# Fitting a minibinder to 3-hydroxyacyl-CoA dehydrogenase

This site on 3-hydroxyacyl-CoA dehydrogenase from Pancrustacea mixes aliphatic and aromatic side chains with polar and charged ones. A binder faces the problem of covering the greasy surface while leaving the polar groups either a partner or access to water.

Target sequence: MTHSFGKVIRTPETSDETYGKMMAWGNTIGKTTITCKDTPGFVVNRLLGPYLNEALKMLERGVATAQDIDTAMKLGAGYPMGPFELMDYIGLDTHKIVADGWHRKFPNSHTFRPSEILETMVAEGKLGVKSGEGFYKYDKSSKL

Starting minibinder, 80 residues: DKFKKLFSDFFEEFSKISKKKDSPSEAIRELSKVYKEMRSRFEEIIKKSDDPEKPEKYRAFFVWIFNYLAEYFYAKFDDE

A model of the two together, with the target as the first chain:
């Protein structure tokens, strides 16, 4: 059964969106298919957004540095990148657009409240790798 | 570091797609094609890996990133 995001009624090509989601799910779990009700972000996106936002909140509260949080997630959970390096590669402006979209869908959820650090860094033009600086500094050549 | 190069290439292709004036459906279709190519490169890398647990964690993370980038296009055009 093909499922939509439940938000793309305004787009003429809802089936293409569902196809992309189904392809991603099939590849994620190999040959195993999962069932998910038609809900925003289904399973994977619905968990990744809160994860990144919670990392931002930890940084905002001074719990740890971005470097230490990234290191902890790579070593403790086996992630290929920690959340701050990931956001730098994605682009902080890109993440802000995604986060704002979630906030509009769930305006009363503390989980999706906007991040003060994210807002400030985007306003300062610190967008990550593409701008040369985000949570970390980058040069024009690839980092070695 | 081979996986970091792969992710970097993926994000570069995403950036090119995100700058086009395509519809969300067209952008996601293009992203799906890039994903399939990057998945093929990823599977080649894991065939050479000595760490039996790393390939599965990286595979899950890679697909997680694809879904996240697809959400960008929905959120971007939903903001209109």
């Amino acid at each position: 059964m093909t499922h939509s995001f439940g938000k793309v009624i305004r787009t003429p090509e809802t089936s293409d969106e569902t196809y992309g989601k189904m392809m991603a799910w099939g590849n994620t779990i190999g040959k195993t298919t999962i069932t998910c009700k038609d809900t925003p972000g289904f399973v994977v996106n619905r968990l990744l957004g809160p994860y990144l936002n919670e990392a931002l909140k930890m940084l905002e509260r001074g719990v740890a540095t971005a470097q230490d949080i990234d290191t902890a997630m790579k070593l403790g959970a086996g992630y290929p990148m920690g959340p701050f390096e990931l956001m730098d590669y994605i682009g902080l402006d890109t993440h802000k657009i995604v986060a704002d979209g979630w906030h509009r869908k769930f305006p009363n959820s503390h989980t999706f409240r906007p991040s003060e650090i994210l807002e400030t860094m985007v306003a300062e033009g610190k967008l990550g790798v593409k701008s040369g600086e985000g949570f970390y500094k980058y040069d024009k050549s690839s980092k070695l | 570091d081979k996986f970091k190069k792969l992710f970097s290439d993926f994000f570069e292709e995403f950036s090119k797609i995100s700058k086009k004036k395509d519809s969300p459906s067209e952008a996601i279709r293009e992203l799906s094609k890039v994903y399939k190519e990057m998945r093929s490169r990823f599977e080649e890398i894991i065939k050479k890996s000595d760490d039996p647990e790393k390939p599965e964690k990286y595979r899950a993370f890679f697909v997680w990133i694809f879904n996240y980038l697809a959400e960008y296009f929905y959120a971007k055009f939903d903001d209109e």

Every structure and binding effect here is a prediction model's estimate, presumably reasonable but not measured. Each round modifies the working design, meaning the best so far, and is compared with it. Substitutions are always in the binder.

## Round 1: Tyr58→Lys and Asp78→Leu

Predicted binding is reduced by Tyr58→Lys with Asp78→Leu. Lys58 only grazes target Pro80, where the tyrosine rested, and Leu78 gives up the salt bridge to target Arg104. Binder Ala75 also loses its contacts as the pose shifts. Any of these losses could matter, and the pair is dropped.

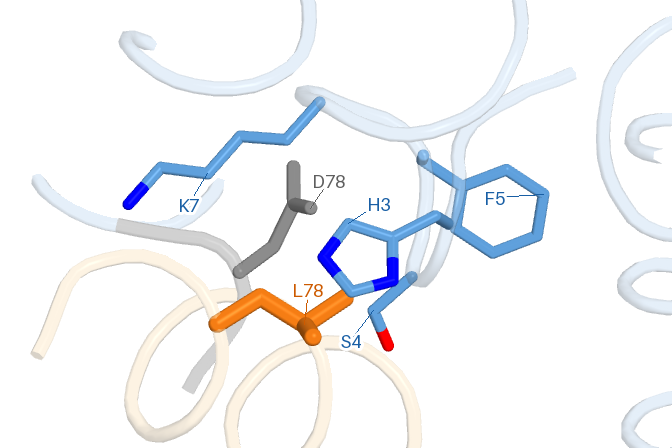
Asp78→Leu near target His3, Ser4 and Phe5, with the old binder overlaid on the new pose, the old side chain gray, the new one orange and target residues blue. These views use one predicted model apiece and draw its polar contacts as dashes; some don't hold up in repeat predictions, and the text doesn't count them.

## Round 2: Phe11→Val and Ser25→Glu

Together, Phe11→Val and Ser25→Glu are predicted to boost binding. Valine reaches the same target residues as phenylalanine, Tyr89 and Ile90, so a ring seems unnecessary here. Ser25 brushed target Asp16, whereas Glu25 has no lasting partner. The contacts do not reveal which substitution helps, and both enter the working design.

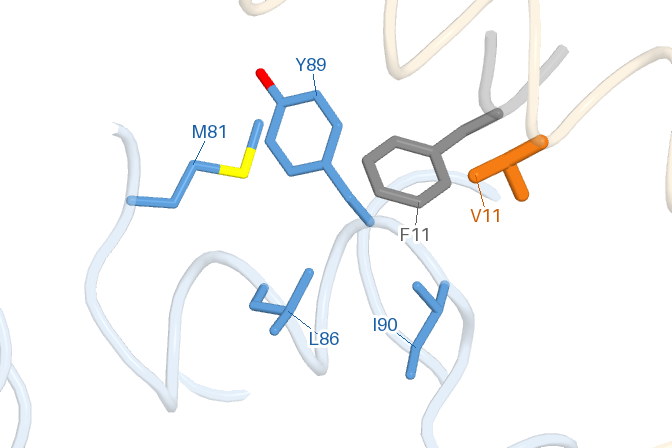
Phe11→Val beside target Tyr89 and Ile90.

## Round 3: Asn67→Tyr

Asn67→Tyr leaves predicted binding essentially unchanged. The side chain trades contact with target Val44 for Met23 and Gly41, apparently an even exchange. The working design keeps asparagine.

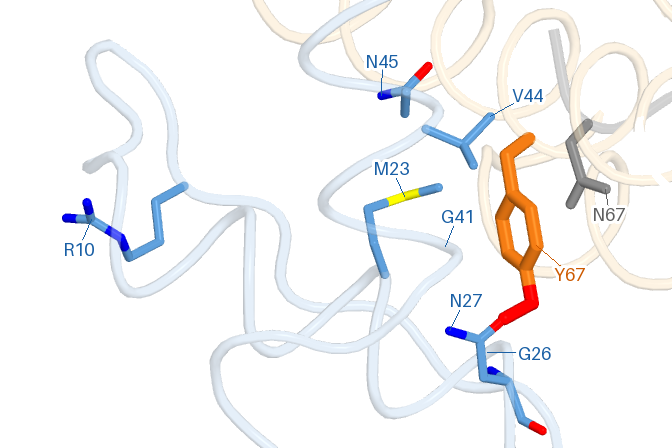
Asn67→Tyr among target Met23, Gly41 and Val44.

## Round 4: Asp1→Glu, Lys4→Met and Tyr68→Leu

With Asp1→Glu, Lys4→Met and Tyr68→Leu, predicted affinity is far lower. The binder cannot be placed reliably, so only the old contacts offer clues. Methionine cannot reproduce Lys4's salt bridge to target Glu85. Leucine lacks both the ring that Tyr68 sets among target Leu48, Leu52, Ile90 and Val98 and a hydroxyl for hydrogen bonding to His95. Asp1 had no regular partner. All three are discarded.

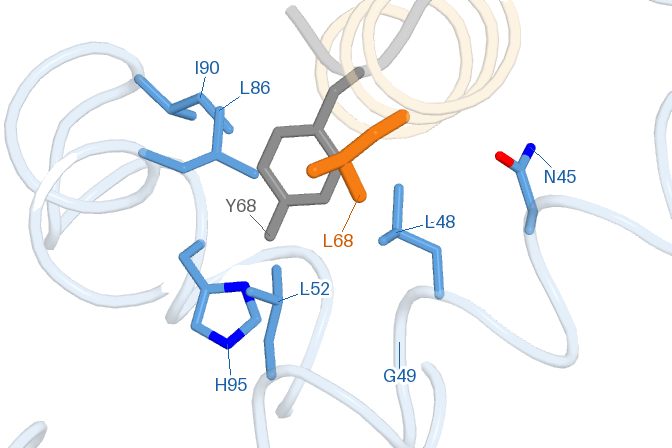
Tyr68→Leu with target Leu48, Leu52, Ile90 and His95.

## Round 5: Val11→Ala, Trp64→Ile and Asn67→Leu

The combination of Val11→Ala, Trp64→Ile and Asn67→Leu is computed to be unfavorable. Ala11 no longer reaches target Tyr89, and Ile64 loses target Leu48 and Tyr79. Leu67 swaps contact with target Val44 for a backbone hydrogen bond to Asn45. No single cause can be separated out, and the set is dropped.

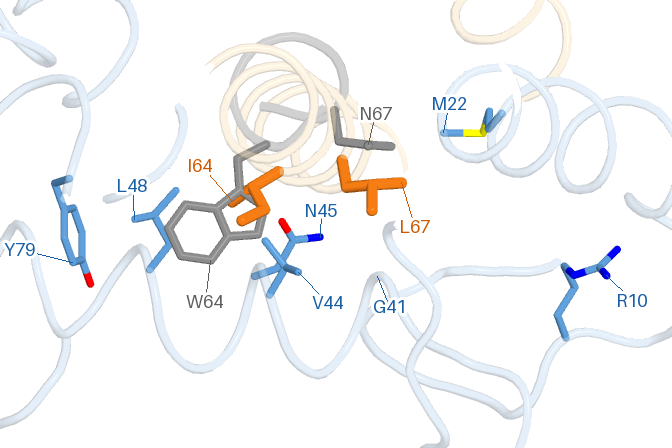
Asn67→Leu and Trp64→Ile near target Val44, Asn45, Leu48 and Tyr79.

## Round 6: Lys36→Pro, Ile65→Lys and Tyr74→Trp

Lys36→Pro, Ile65→Lys and Tyr74→Trp are predicted to diminish binding greatly. No dependable bound arrangement emerges. Of the three original residues, only Ile65 held steady contact, against target Leu86, where burying a charge would probably be costly. Proline may also disrupt the binder's second helix. None is kept.

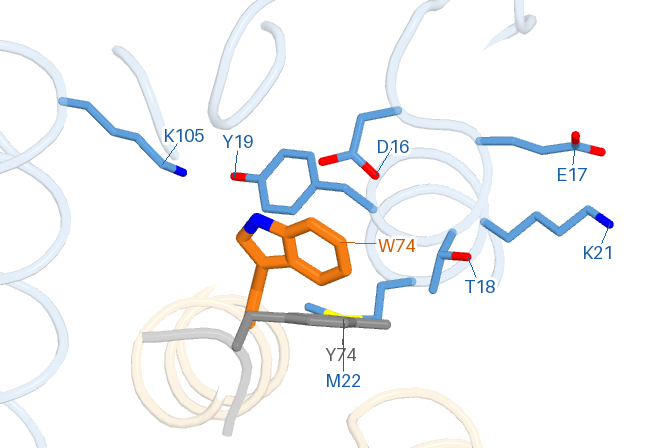
Tyr74→Trp with target Glu17, Tyr19 and Met22.

## Round 7: Tyr35→Leu and Asn67→Arg

Predicted binding is sharply reduced by Tyr35→Leu with Asn67→Arg. Position 35 has no stable target contact either way. Arg67 leaves target Val44 and merely skims Gly26 and Asn45, while binder Tyr68 loses packing against target Ile90 and His95. A long, charged side chain may unsettle its neighbor, although Leu35 could affect the fold. Both are discarded.

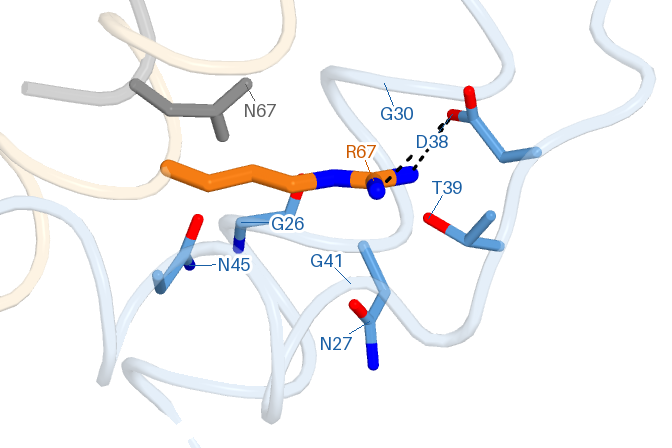
Asn67→Arg near target Gly26, Gly41 and Asn45.

## Round 8: Phe7→Leu

Predicted affinity is higher with Phe7→Leu. Leucine preserves contact with target Met81 and adds Tyr89, suggesting that a branched side chain fits between them better than a flat ring. This lone substitution earns the credit and joins the working design.

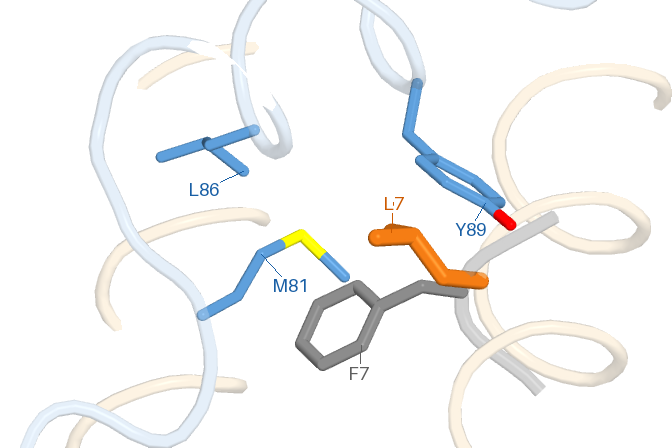
Phe7→Leu beside target Met81, Leu86 and Tyr89.

## Round 9: Tyr58→Trp, Trp64→Ala and Asn67→Tyr

Tyr58→Trp, Trp64→Ala and Asn67→Tyr are jointly computed to be favorable. Trp58 stays against target Pro80, a natural partner for an aromatic face. Ala64 surrenders most of tryptophan's contact with target Val44, Leu48 and Tyr79. Tyr67 covers target Pro40, Gly41 and Val44, retaining the backbone hydrogen bond to Asn45 that the working design makes at this stage.

Since Tyr67 alone made little difference earlier, shrinking residue 64 may give its ring room, though this is not tested separately. All three are carried forward.

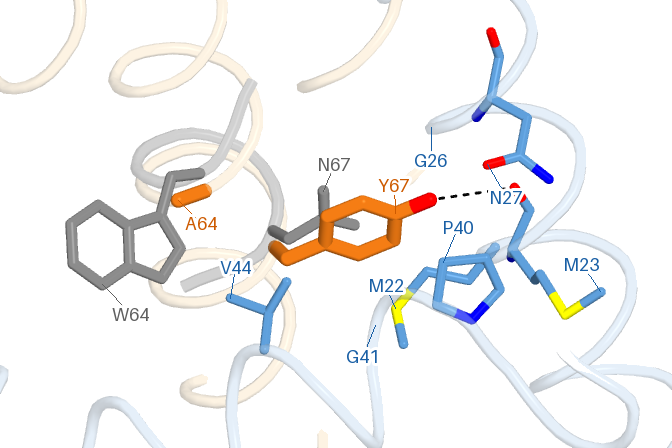
Asn67→Tyr and Trp64→Ala near target Pro40, Gly41 and Val44, with the old binder overlaid on the new pose.

## Round 10: Tyr68→His and Tyr74→Phe

Predicted affinity is lower after Tyr68→His and Tyr74→Phe. Histidine keeps the hydrogen bond to target His95 but loses Gly49, Leu52 and Ile90, hinting that filling this pocket matters too. Residue 74 moves from target Tyr19 to Met22, and binder Tyr67 loses its backbone hydrogen bond. Both tyrosines stay.

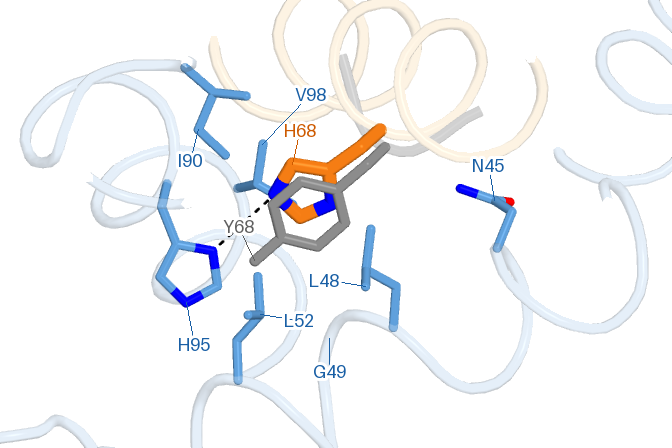
Tyr68→His among target Leu48, Leu52, His95 and Val98.

## Round 11: Ala75→Met

Ala75→Met is computed to be roughly neutral. Methionine retains alanine's contacts with target Ile97 and Arg104 and adds Val98, Gly101, Trp102 and Lys105. The cost of ordering a flexible chain may cancel the extra packing. Alanine remains.

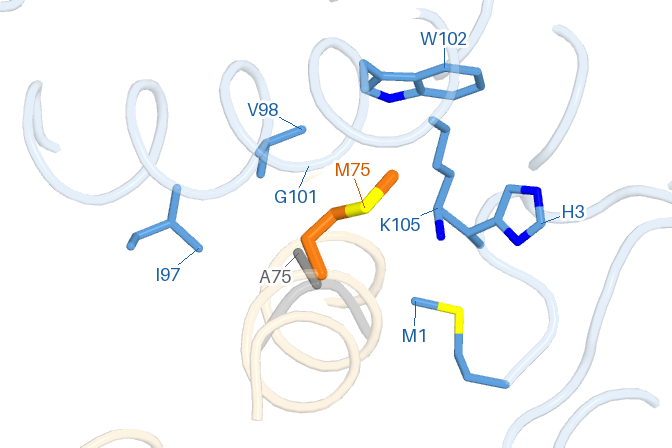
Ala75→Met beside target Ile97, Gly101 and Trp102.

## Round 12: Ala70→Thr and Asp79→Met

Predicted binding is improved by Ala70→Thr with Asp79→Met. Asp79 has no steady partner in the working design, whereas methionine lies against target Ile97. Position 70 makes no lasting contact before or after, so the added hydrophobic contact is a plausible but unproven cause. Both are adopted.

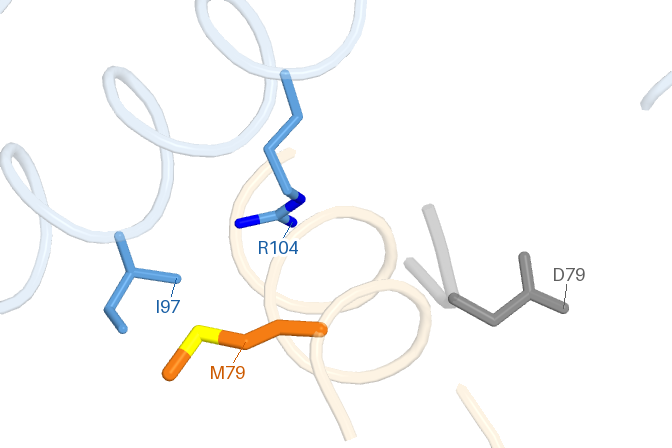
Asp79→Met near target Ile97 and Arg104, with the old binder overlaid on the new pose.

## Round 13: Pro52→Lys, Tyr72→Gly and Asp78→Glu

The set Pro52→Lys, Tyr72→Gly and Asp78→Glu is computed to be strongly unfavorable. Glycine removes the ring covering target Thr94 and Ile97 and may loosen the third helix. Binder Phe14 and Ala75 lose their contacts as the pose moves. Glu78 finds a salt bridge to target Arg10, while loop residue 52 remains unengaged. The working design stands.

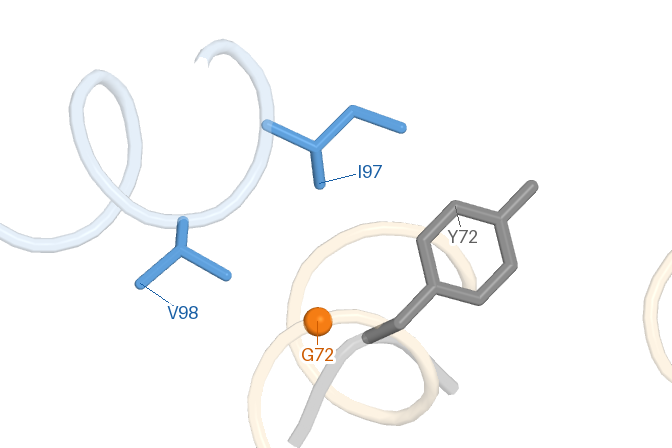
Tyr72→Gly near target Ile97 and Val98, with the old binder overlaid on the new pose.

## Round 14: Tyr35→Phe, Phe61→Thr and Tyr74→Arg

Predicted affinity is about the same with Tyr35→Phe, Phe61→Thr and Tyr74→Arg. Thr61 forfeits most of the packing against target Pro80, Met81 and Leu86. In possible compensation, previously unengaged positions find partners: Phe35 meets target Met22 and Trp25, and Arg74 pairs with target Glu13. None is retained.

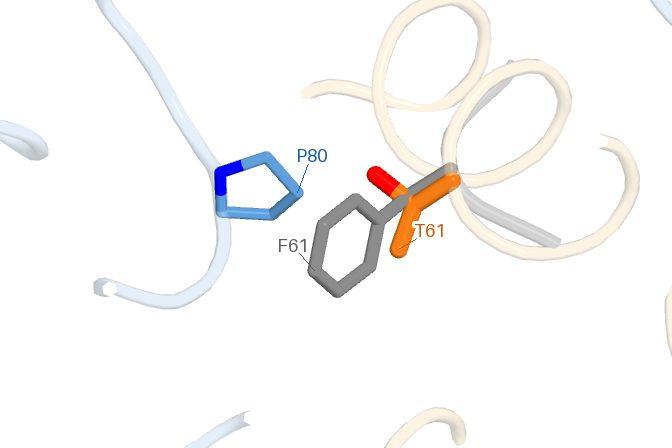
Phe61→Thr beside target Pro80, with the old binder overlaid on the new pose.

## Round 15: Phe14→Met, Glu25→Val and Leu69→Val

Phe14→Met, Glu25→Val and Leu69→Val leave predicted binding much reduced. Met14 still meets target Thr94, residue 25 still lacks a partner, and Val69 loses only glancing contact with target Ile90 and Thr94. Binder Tyr67 and Tyr68 slip off target Gly41 and Gly49, respectively. These modest changes do not explain so large a drop. The set is discarded.

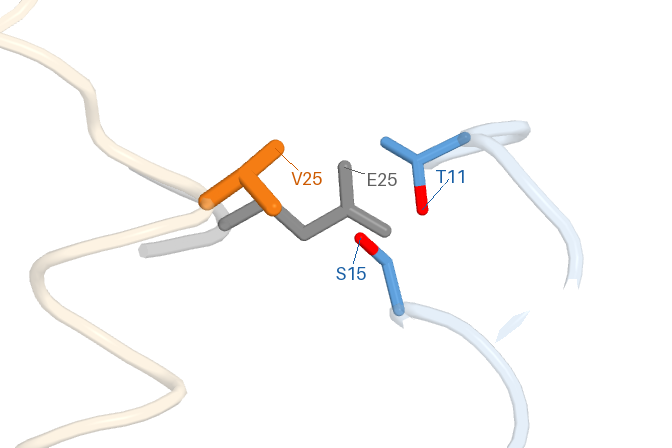
Glu25→Val near target Thr11 and Ser15, with the old binder overlaid on the new pose.

## Round 16: Val11→Ala and Tyr72→His

Val11→Ala with Tyr72→His is predicted to diminish binding severely. Alanine loses target Ile90 and scarcely reaches Tyr89. Histidine maintains contact with target Thr94 and Ile97 but is smaller and more polar than tyrosine. Poorer hydrophobic coverage at either position could be responsible, and neither is kept.

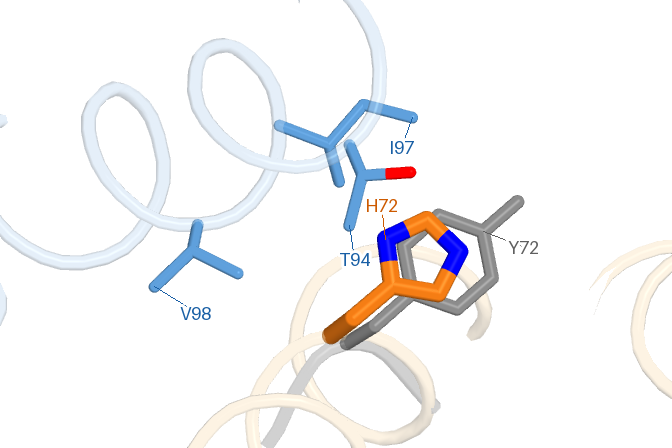
Tyr72→His near target Thr94, Ile97 and Val98, with the old binder overlaid on the new pose.

## Round 17: Tyr74→Arg and Ala75→Met

Predicted binding is effectively unchanged by Tyr74→Arg with Ala75→Met. Arginine brushes target Asn45, where tyrosine had no steady contact, and methionine again extends toward target Trp102 and Lys105. The pair is not adopted.

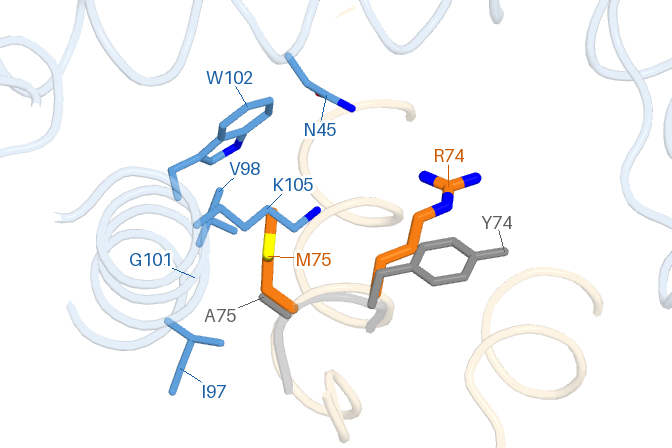
Ala75→Met and Tyr74→Arg with target Asn45, Ile97, Trp102 and Lys105.

## Round 18: Ala75→Met

Ala75→Met alone, now in the design carrying Thr70 and Met79, leaves predicted affinity about level. Methionine's broader contacts return, and binder Asp78 gains a salt bridge to target Lys105. More contacts evidently need not mean stronger predicted binding. Alanine stays.

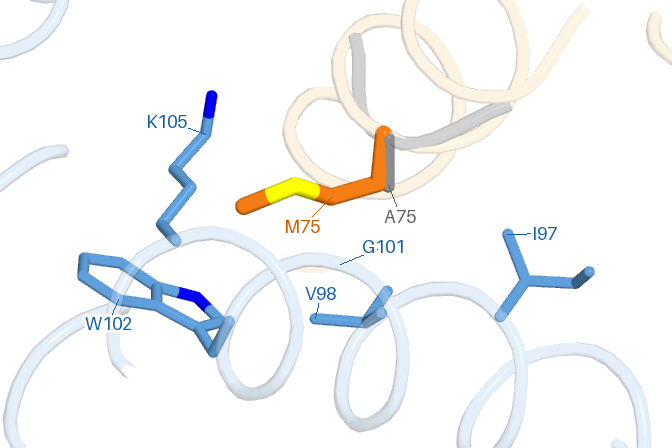
Ala75→Met near target Ile97, Trp102 and Lys105, with the old binder overlaid on the new pose.

## The final design

The best design overall comes from round 12, with predicted binding greatly improved over the start. It carries Phe7→Leu, Phe11→Val, Ser25→Glu, Tyr58→Trp, Trp64→Ala, Asn67→Tyr, Ala70→Thr and Asp79→Met, and its interface is modelled with confidence.

Final sequence: DKFKKLLSDFVEEFSKISKKKDSPEEAIRELSKVYKEMRSRFEEIIKKSDDPEKPEKWRAFFVAIFYYLTEYFYAKFDME

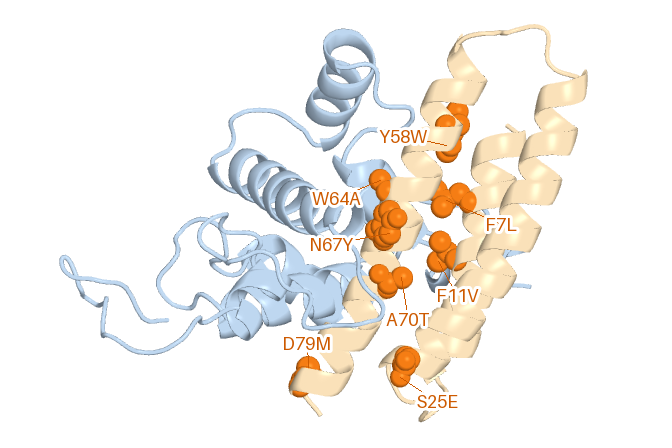
The whole final complex, with the target pale blue, the binder pale orange and side chains that differ from the start as orange spheres.

## What this target wants

The predictions favor a largely hydrophobic face built from the binder's first and third helices. On the first, aliphatic Leu7 and Val11 cover target Met81, Tyr89 and Ile90, Phe14 meets target Thr94, and Lys4 supplies a positive charge for target Glu85. Only Leu7 has a benefit shown in isolation.

On the third helix, they favor Tyr68, which both fills a hydrophobic pocket and hydrogen bonds to target His95. Other aromatics flank it: Trp58 and Phe61 over target Pro80 and Met81, Tyr72 over target Thr94 and Ile97, and Tyr67, accompanied by a small residue 64, over target Gly41 and Val44. Nonpolar Ile65 and Met79 meet target Leu86 and Ile97, respectively. Alanine suffices at binder position 75, and Phe61 appears replaceable when other contacts compensate.

The changes to avoid are inferred from grouped substitutions. In the binder, the predictions disfavor sets containing alanine at 11, positive charge at 58, 65 or 67, smaller replacements for Tyr68 or Tyr72, or proline within the second helix.